# Reading an antibody interface on a Cas2 endoribonuclease, one swap at a time

The target was Cas2, a CRISPR-associated endoribonuclease from the *Bathymodiolus thermophilus* thioautotrophic gill symbiont; the sequence may cover only one domain. Cas2 proteins are best known for working with Cas1 to capture new CRISPR spacers.

Target sequence: MKYYVFCFDIADNKVRYRVSRILLDYGDRVQGSVFELALKSHHDIAKILEKINKIINPMTDDVRYYYLSGESLRRSKNLQGERVKQTPAIIIV

The binder was an antibody Fv, a heavy-chain and a light-chain variable domain. Residue numbers simply count along each chain.

Starting design: VH: QVQLQESGPGLVQPSQSLSITCTVSGFSLDESSVHWVRQSPGKGLEWLGVIAANVGENYNAAFISRLSISKDNSKSQVFFKMNSLQTNDTAIYFCVRDSSEDYIFDYWGQGTLVTVSA VL: DVLMTQTPLSLPVSLGDQASISCRSSQTLLLFDDVTLLEWYLQKPGQSPKLLIYKASNRFSGVPDRFSGSGSGTDFTLKISRVEAADLGVYYCFQSLHSPRTFGGGTKLEIK

Structure prediction before any mutation:
Amino acid sequence: MKYYVFCFDIADNKVRYRVSRILLDYGDRVQGSVFELALKSHHDIAKILEKINKIINPMTDDVRYYYLSGESLRRSKNLQGERVKQTPAIIIV
Amino acid sequence: QVQLQESGPGLVQPSQSLSITCTVSGFSLDESSVHWVRQSPGKGLEWLGVIAANVGENYNAAFISRLSISKDNSKSQVFFKMNSLQTNDTAIYFCVRDSSEDYIFDYWGQGTLVTVSA
Amino acid sequence: DVLMTQTPLSLPVSLGDQASISCRSSQTLLLFDDVTLLEWYLQKPGQSPKLLIYKASNRFSGVPDRFSGSGSGTDFTLKISRVEAADLGVYYCFQSLHSPRTFGGGTKLEIK
Repeated sequence: MKYYVFCFDIADNKVRYRVSRILLDYGDRVQGSVFELALKSHHDIAKILEKINKIINPMTDDVRYYYLSGESLRRSKNLQGERVKQTPAIIIV
Repeated sequence: QVQLQESGPGLVQPSQSLSITCTVSGFSLDESSVHWVRQSPGKGLEWLGVIAANVGENYNAAFISRLSISKDNSKSQVFFKMNSLQTNDTAIYFCVRDSSEDYIFDYWGQGTLVTVSA
Repeated sequence: DVLMTQTPLSLPVSLGDQASISCRSSQTLLLFDDVTLLEWYLQKPGQSPKLLIYKASNRFSGVPDRFSGSGSGTDFTLKISRVEAADLGVYYCFQSLHSPRTFGGGTKLEIK
């Protein structure tokens, strides 16, 4: 699995809703406009971006994503010191 | 006219695998996500997972170790496979369309009953 | 998992009565602003569920205006202003913000 953080600033409420619903098929909303996604491959990101790009207004909207490699994911934590984006299949015994 | 129809085995023995085919018409699997939901006597409705319109699947964590969802866009078919069935997996299994405009469950298949019995 | 708690479990009514069904979620269903990912479905005997309300308060196409949804955050209500025979069945609330997506346990609307 490849882990990504998506962040956006989208002006129109309908566009923001549609982008949010697209991202919710692949992961969780963790803050207002911040989503943590798990994708099978980097090619999956390109298709998601293509869909988002068709509906945003580039004059008012900004969508960014950050890839979290294995080490970055392991070192990424919330305020309580818990790791971000945990998968049940990787839970250590 | 949007339609979804499940086709499954009806009866499955414990520890066996379940395969269900959802045949869709009136929409493209490239444009709408398809979800799987089951309904058991006493547990009610459970969401099992989704195969997205574009790429990828997402599963209910309780099922991720034994469930896989795939599709064939050219045949307008979605495939549900669940391994290691037990008697508490007895349920009606539905395939459900997620609308492309509002992202809601607007069309449901009629459901297929799967009974897990020795 | 987000727990969706419906009350009552059974709601006996006479035709023409008002009915009110509650759904509470263990976490907020607010996506942003006033967008809440809470839906209501009706399942009649022997049928698949049918959508009534989405985004907590929006009626789906073809749903009569005697159905209304309200609430925000974690506390939601479905109201039926004048119950008809066609309204009898089991009502489910559903959240689609958190993975896994989860349904309530159901409320059976039935004749006294």

Nothing here was tested at the bench: the structures and the effects on binding are all a model's predictions.

The starting design sat on a strongly charged patch of Cas2, made of helix residues from Asn13 to Tyr26 and from Asp44 to Lys51, with the Gly27 to Arg29 strand beside them. Heavy-chain CDR2 lay over target Tyr26, Asp44, Lys47 and Lys40, where heavy-chain Glu57 paired with Lys40. Heavy-chain CDR3 reached target Tyr17, Arg18 and Arg21. The long light-chain CDR1 covered target Arg16, Tyr17, Ser20, Arg21 and Arg29, and light-chain Arg101 in CDR3 formed a salt bridge with target Asp25.

Each mutant below was built on the incumbent, the best design up to that point.

## 1. Heavy-chain Tyr103Asp

This swap was in CDR3 of the heavy chain. Tyr103 packed against target Arg18 and Arg21, and its backbone hydrogen-bonded to Arg21. Aspartate is smaller and negatively charged, so it trades an aromatic surface for a possible attraction to the arginines.

The mutant was predicted to weaken binding, and the starting design remained the incumbent. The model could not place Asp103 reliably, so there were no new contacts to read. The likely reason is the lost aromatic ring, which the added charge did not make up for.

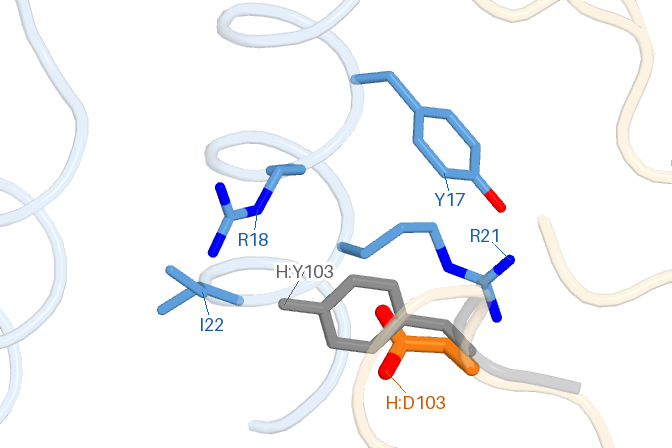
Heavy-chain Tyr103Asp, with the old side chain in gray, the new one in orange and target residues Tyr17, Arg18, Arg21 and Ile22 in blue. Here and below, any dashes link polar atoms that lie close in one sampled model; the text counts only contacts that most of the models share.

## 2. Light-chain Asp33Ser

Asp33, in CDR1 of the light chain, made a salt bridge with target Arg16. Serine is about as small and still polar, but carries no charge.

Binding was predicted to weaken greatly, and the swap was dropped. Here too the model gave no dependable position for the new residue. Serine has no negative charge to offer Arg16, which probably accounts for much of the loss.

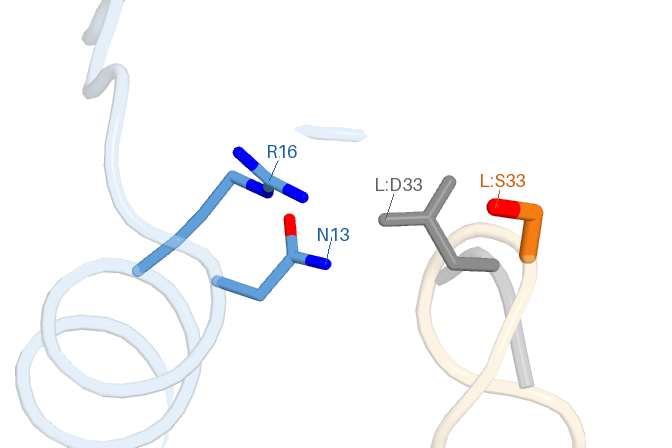
Light-chain Asp33Ser beside target residues Asn13 and Arg16.

## 3. Heavy-chain Ala52Gly

Ala52 sat in heavy-chain CDR2, with its small side chain against target Tyr26. Glycine removes that side chain altogether.

The prediction was essentially no change in binding, so the incumbent was kept. Gly52 made only slight contact with Tyr26, and a hydrogen bond between heavy-chain Ser33 and target Asp25 disappeared. Alanine's methyl group is so small that there was probably little to lose.

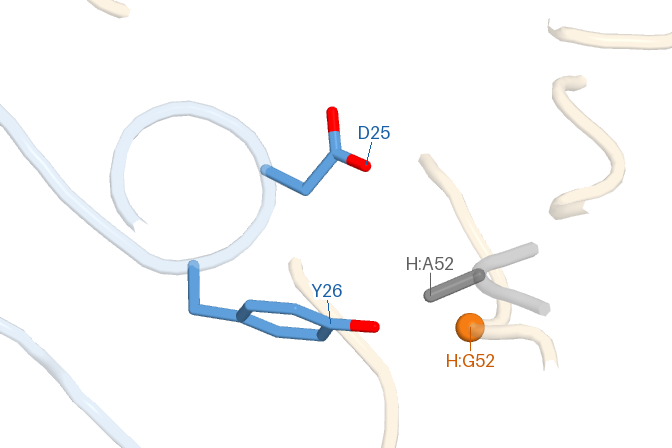
Heavy-chain Ala52Gly beside target residues Asp25 and Tyr26.

## 4. Light-chain Asp33Glu

This mutant returned to the light-chain residue that paired with target Arg16. Glutamate keeps the negative charge of aspartate on a side chain one carbon longer.

Predicted binding barely moved, and the incumbent stayed in place. Glu33 now hydrogen-bonded to target Asn13 instead of forming the salt bridge with Arg16, while light-chain Leu97 lost its packing on target Leu24. Set beside the serine mutant, this suggests that a negative charge matters here more than the exact length of the side chain.

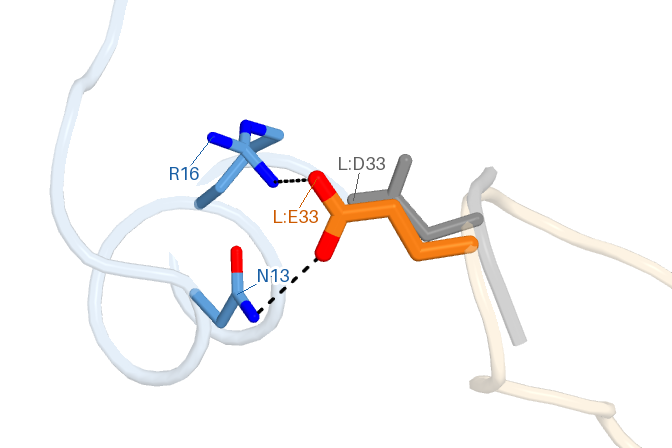
Light-chain Asp33Glu beside target residues Asn13 and Arg16.

## 5. Light-chain Leu31Gly

Leu31, in light-chain CDR1, packed against target Ser20 and Arg29, and its backbone hydrogen-bonded to Arg29. The swap to glycine took away the whole side chain.

It was predicted to weaken binding by a large margin and was not carried forward. No trustworthy placement came out for Gly31. The likely cause is the missing greasy side chain, which had covered part of the target surface.

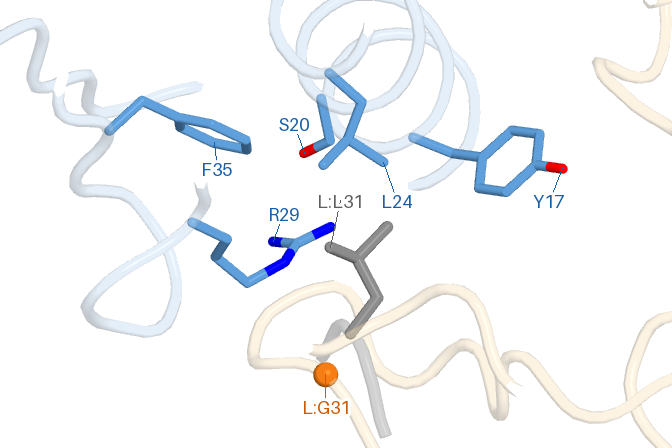
Light-chain Leu31Gly beside target residues Tyr17, Ser20, Leu24, Arg29 and Phe35.

## 6. Heavy-chain Asn54Ile

Asn54, in heavy-chain CDR2, made only glancing contact with target Tyr26 and Lys51. Isoleucine replaces its polar amide with a branched hydrocarbon.

This swap was predicted to strengthen binding, and the Asn54Ile design became the new incumbent. Ile54 packed against target Lys47, Ile48 and Lys51. A nonpolar side chain probably suits this spot because it can rest on Ile48 and on the hydrocarbon portions of the two lysines.

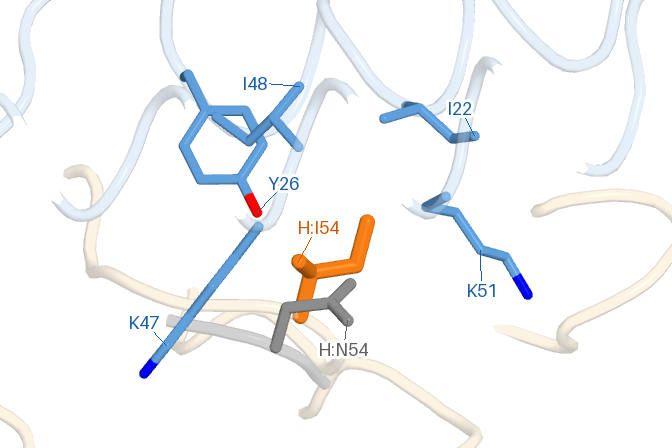
Heavy-chain Asn54Ile beside target residues Ile22, Tyr26, Lys47, Ile48 and Lys51.

## 7. Heavy-chain Tyr103Lys

Tyr103 came up again, still packed on target Arg18 and Arg21 with its backbone bonded to Arg21. Lysine is long and flexible, with a positive charge where aspartate had brought a negative one.

The model predicted weaker binding, so Tyr103 was retained. Lys103 kept the backbone hydrogen bond and the packing on Arg21, and gained a salt bridge with target Asp25. Heavy-chain Asp102 also picked up a hydrogen bond and packing with target Tyr17. Even so, packing on Arg18 was gone, and as with aspartate, the loss of the aromatic ring is the likeliest explanation.

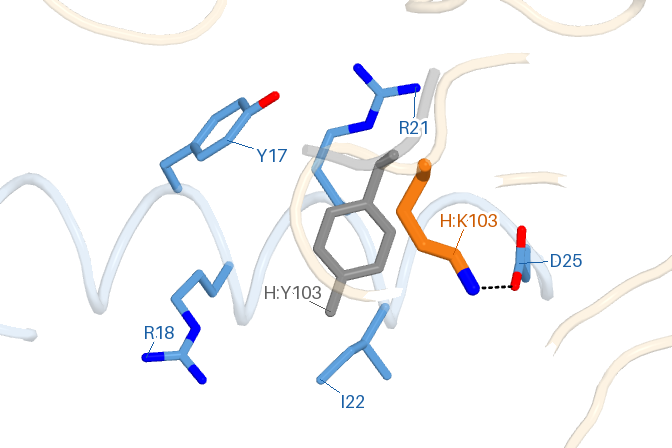
Heavy-chain Tyr103Lys beside target residues Tyr17, Arg18, Arg21, Ile22 and Asp25.

## 8. Heavy-chain Asn58Arg

Asn58, near the end of heavy-chain CDR2, lightly brushed target Asp25, Tyr26 and Gly27. Arginine is far longer and positively charged.

Binding was predicted to strengthen, so this swap joined Asn54Ile in the incumbent. The Arg58 side chain hydrogen-bonded to the backbone of target Leu24 and Gly27, packed on Gly27 and formed a salt bridge with target Asp28. There were costs: it lay near the like-charged Lys85 of the target, and the light chain lost Leu97 packing on Arg29 and a Ser99 backbone bond to Asp28. The gain plausibly comes from arginine's reach and its charge opposite Asp28.

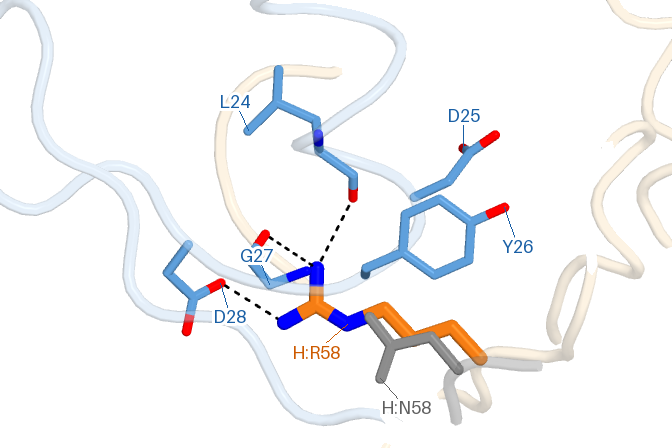
Heavy-chain Asn58Arg beside target residues Leu24, Asp25, Tyr26, Gly27 and Asp28.

## 9. Heavy-chain Ile54Leu

Ile54 was by now packed on target Lys47, Ile48 and Lys51. Leucine has the same number of carbons, but branches one position further out.

The mutant was predicted to weaken binding, leaving Ile54 in the incumbent. Leu54 packed only on Lys51, though light-chain Leu97 regained its packing on target Arg29. Being nonpolar was evidently not enough; the shape of the side chain probably matters too.

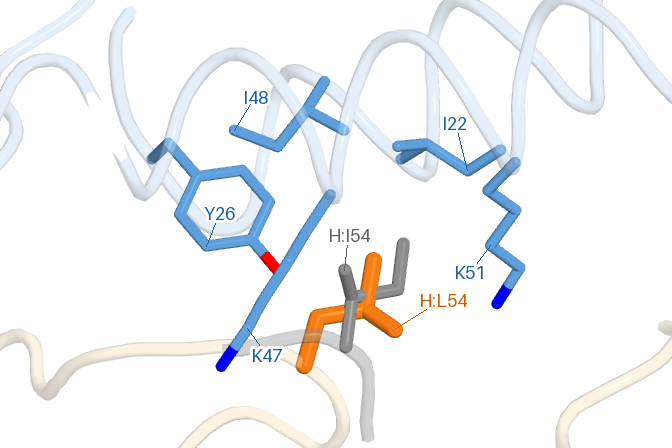
Heavy-chain Ile54Leu beside target residues Ile22, Tyr26, Lys47, Ile48 and Lys51.

## 10. Heavy-chain Ile54Glu

The same isoleucine, with the same three target contacts, was next exchanged for glutamate. With Lys47 and Lys51 nearby, a negative charge looks reasonable on paper.

Weaker binding was predicted, and the swap was rejected. Glu54 did form a salt bridge with target Lys51, as well as a hydrogen bond to target Tyr26. Packing on Lys47 and Ile48 was lost, however, and heavy-chain Val55 came off Tyr26, although small packing gains appeared elsewhere. The new charge pair probably did not repay the lost nonpolar contact.

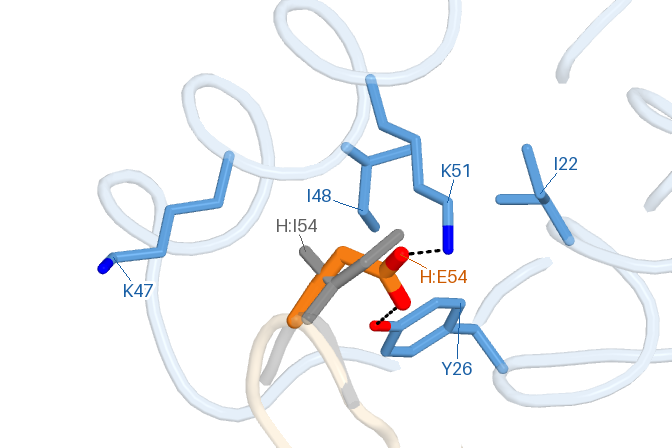
Heavy-chain Ile54Glu beside target residues Ile22, Tyr26, Lys47, Ile48 and Lys51.

## 11. Heavy-chain Ala52Ile

Ala52 still had its modest packing on target Tyr26. Where glycine had trimmed this side chain, isoleucine enlarged it.

The prediction was stronger binding, and the incumbent now carried Ala52Ile, Asn54Ile and Asn58Arg. Ile52 packed on both Asp25 and Tyr26 of the target, and neighboring heavy-chain Ile54 gained contact with target Ile22. The hydrogen bond from heavy-chain Ser33 to Asp25 was lost. More nonpolar surface against Tyr26 is the probable benefit.

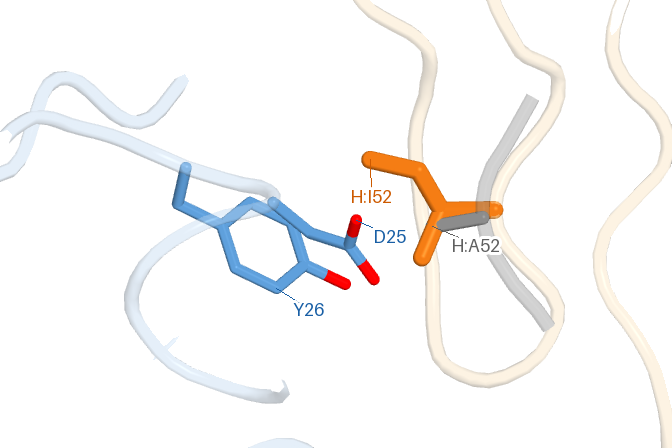
Heavy-chain Ala52Ile beside target residues Asp25 and Tyr26.

## 12. Light-chain Leu31Trp

Leu31 still packed on target Ser20 and Arg29, with its backbone bonded to Arg29. Tryptophan took the opposite direction from glycine, adding a large aromatic side chain.

A large weakening of binding was predicted, and Leu31 stayed. Oddly, Trp31 kept the backbone bond and touched more of the target: Tyr17, Ser20, Arg21, Leu24, Arg29 and Phe35. Meanwhile, heavy-chain Arg58 lost its bonds to the backbone of Leu24 and Gly27, bonding to that of target Ala38 instead. The contacts alone do not explain so large a drop; tryptophan's bulk may have disturbed the surrounding fit.

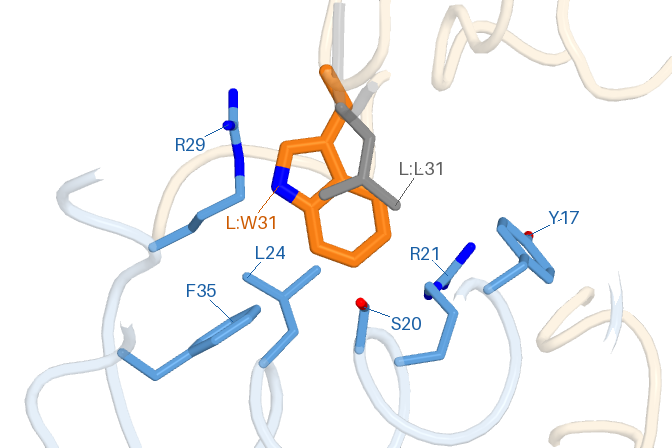
Light-chain Leu31Trp beside target residues Tyr17, Ser20, Arg21, Leu24, Arg29 and Phe35.

## 13. Light-chain Leu37Trp

Leu37, at the far end of light-chain CDR1, packed on target Arg21. This swap also put tryptophan in place of leucine.

Predicted binding fell sharply, so the incumbent was unchanged. The model offered no reliable position for Trp37, and thus no contacts that could explain the result. Too much bulk for the space is a reasonable guess, but no more than that.

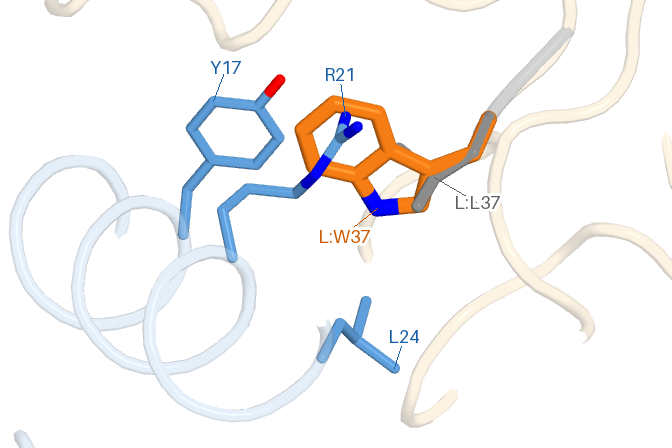
Light-chain Leu37Trp laid onto the earlier design's pose, beside target residues Tyr17, Arg21 and Leu24.

## 14. Heavy-chain Glu101Gln

Glu101, in heavy-chain CDR3, formed a salt bridge with target Arg18 in the incumbent. Glutamine is nearly the same size but neutral.

Binding was predicted to stay about level, and Glu101 was kept. Gln101 made only faint contact with target Tyr17 and Arg18. Losing the salt bridge at so little cost suggests that this charge pair contributed little in the model.

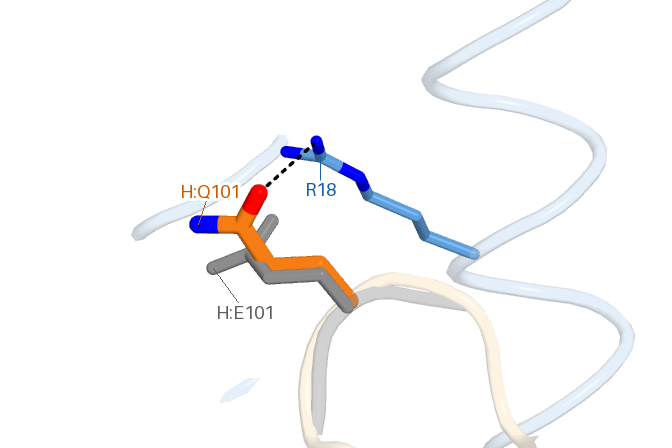
Heavy-chain Glu101Gln beside target residue Arg18.

## 15. Light-chain Ser96Thr

Ser96, in light-chain CDR3, hydrogen-bonded to target Arg21. Threonine keeps the hydroxyl and adds a methyl group.

No real difference in binding was predicted, and the swap was not adopted. Thr96 kept the hydrogen bond to Arg21, which fits with the shared hydroxyl being the part that counts.

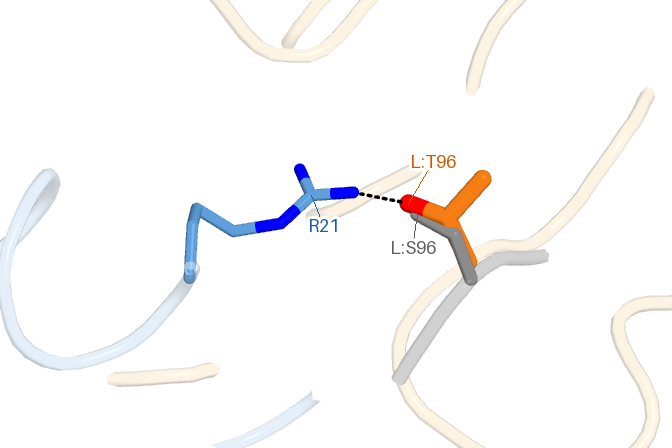
Light-chain Ser96Thr beside target residue Arg21.

## The final design, and what this target wants

The best design overall was the starting antibody with heavy-chain Ala52Ile, Asn54Ile and Asn58Arg. Together they were predicted to strengthen binding greatly relative to the start.

Final design: VH: QVQLQESGPGLVQPSQSLSITCTVSGFSLDESSVHWVRQSPGKGLEWLGVIIAIVGERYNAAFISRLSISKDNSKSQVFFKMNSLQTNDTAIYFCVRDSSEDYIFDYWGQGTLVTVSA VL: DVLMTQTPLSLPVSLGDQASISCRSSQTLLLFDDVTLLEWYLQKPGQSPKLLIYKASNRFSGVPDRFSGSGSGTDFTLKISRVEAADLGVYYCFQSLHSPRTFGGGTKLEIK

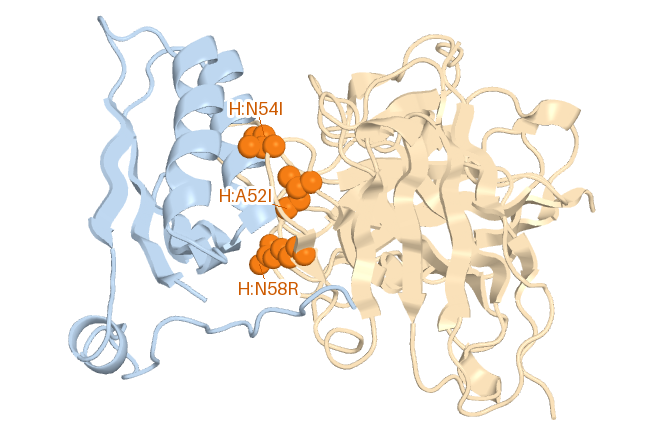
The whole final complex, with the target in pale blue, the binder in pale orange and the side chains that differ from the start as orange spheres.

The predictions favor a heavy-chain CDR2 that is nonpolar in the middle and positive at its end. Position 52 favored isoleucine against target Tyr26, with alanine and glycine about equal behind it. Position 54 favored isoleucine over Ile48 and the neighboring lysines; asparagine, leucine and glutamate all fared worse, so neither a nonpolar character nor an opposite charge was sufficient by itself. Position 58 favored arginine, which reached target Asp28 and the nearby backbone, though only asparagine was compared with it.

In heavy-chain CDR3, position 103 should stay aromatic, since tyrosine beat both a negative and a positive replacement beside target Arg18 and Arg21. Glu101 looks more adjustable.

On the light chain, position 33 needs a negative charge near target Arg16, and either acid served. Position 31 favored leucine over both nothing and something much larger, and position 37 also disfavored tryptophan. Position 96 accepted either serine or threonine.

The things to avoid are uncharged replacements at light-chain 33, oversized ones in light-chain CDR1, and giving up good nonpolar packing for a single new salt bridge. Light-chain Arg101 with target Asp25, and heavy-chain Glu57 with target Lys40, look sensible to keep, but neither was varied, so their importance remains open.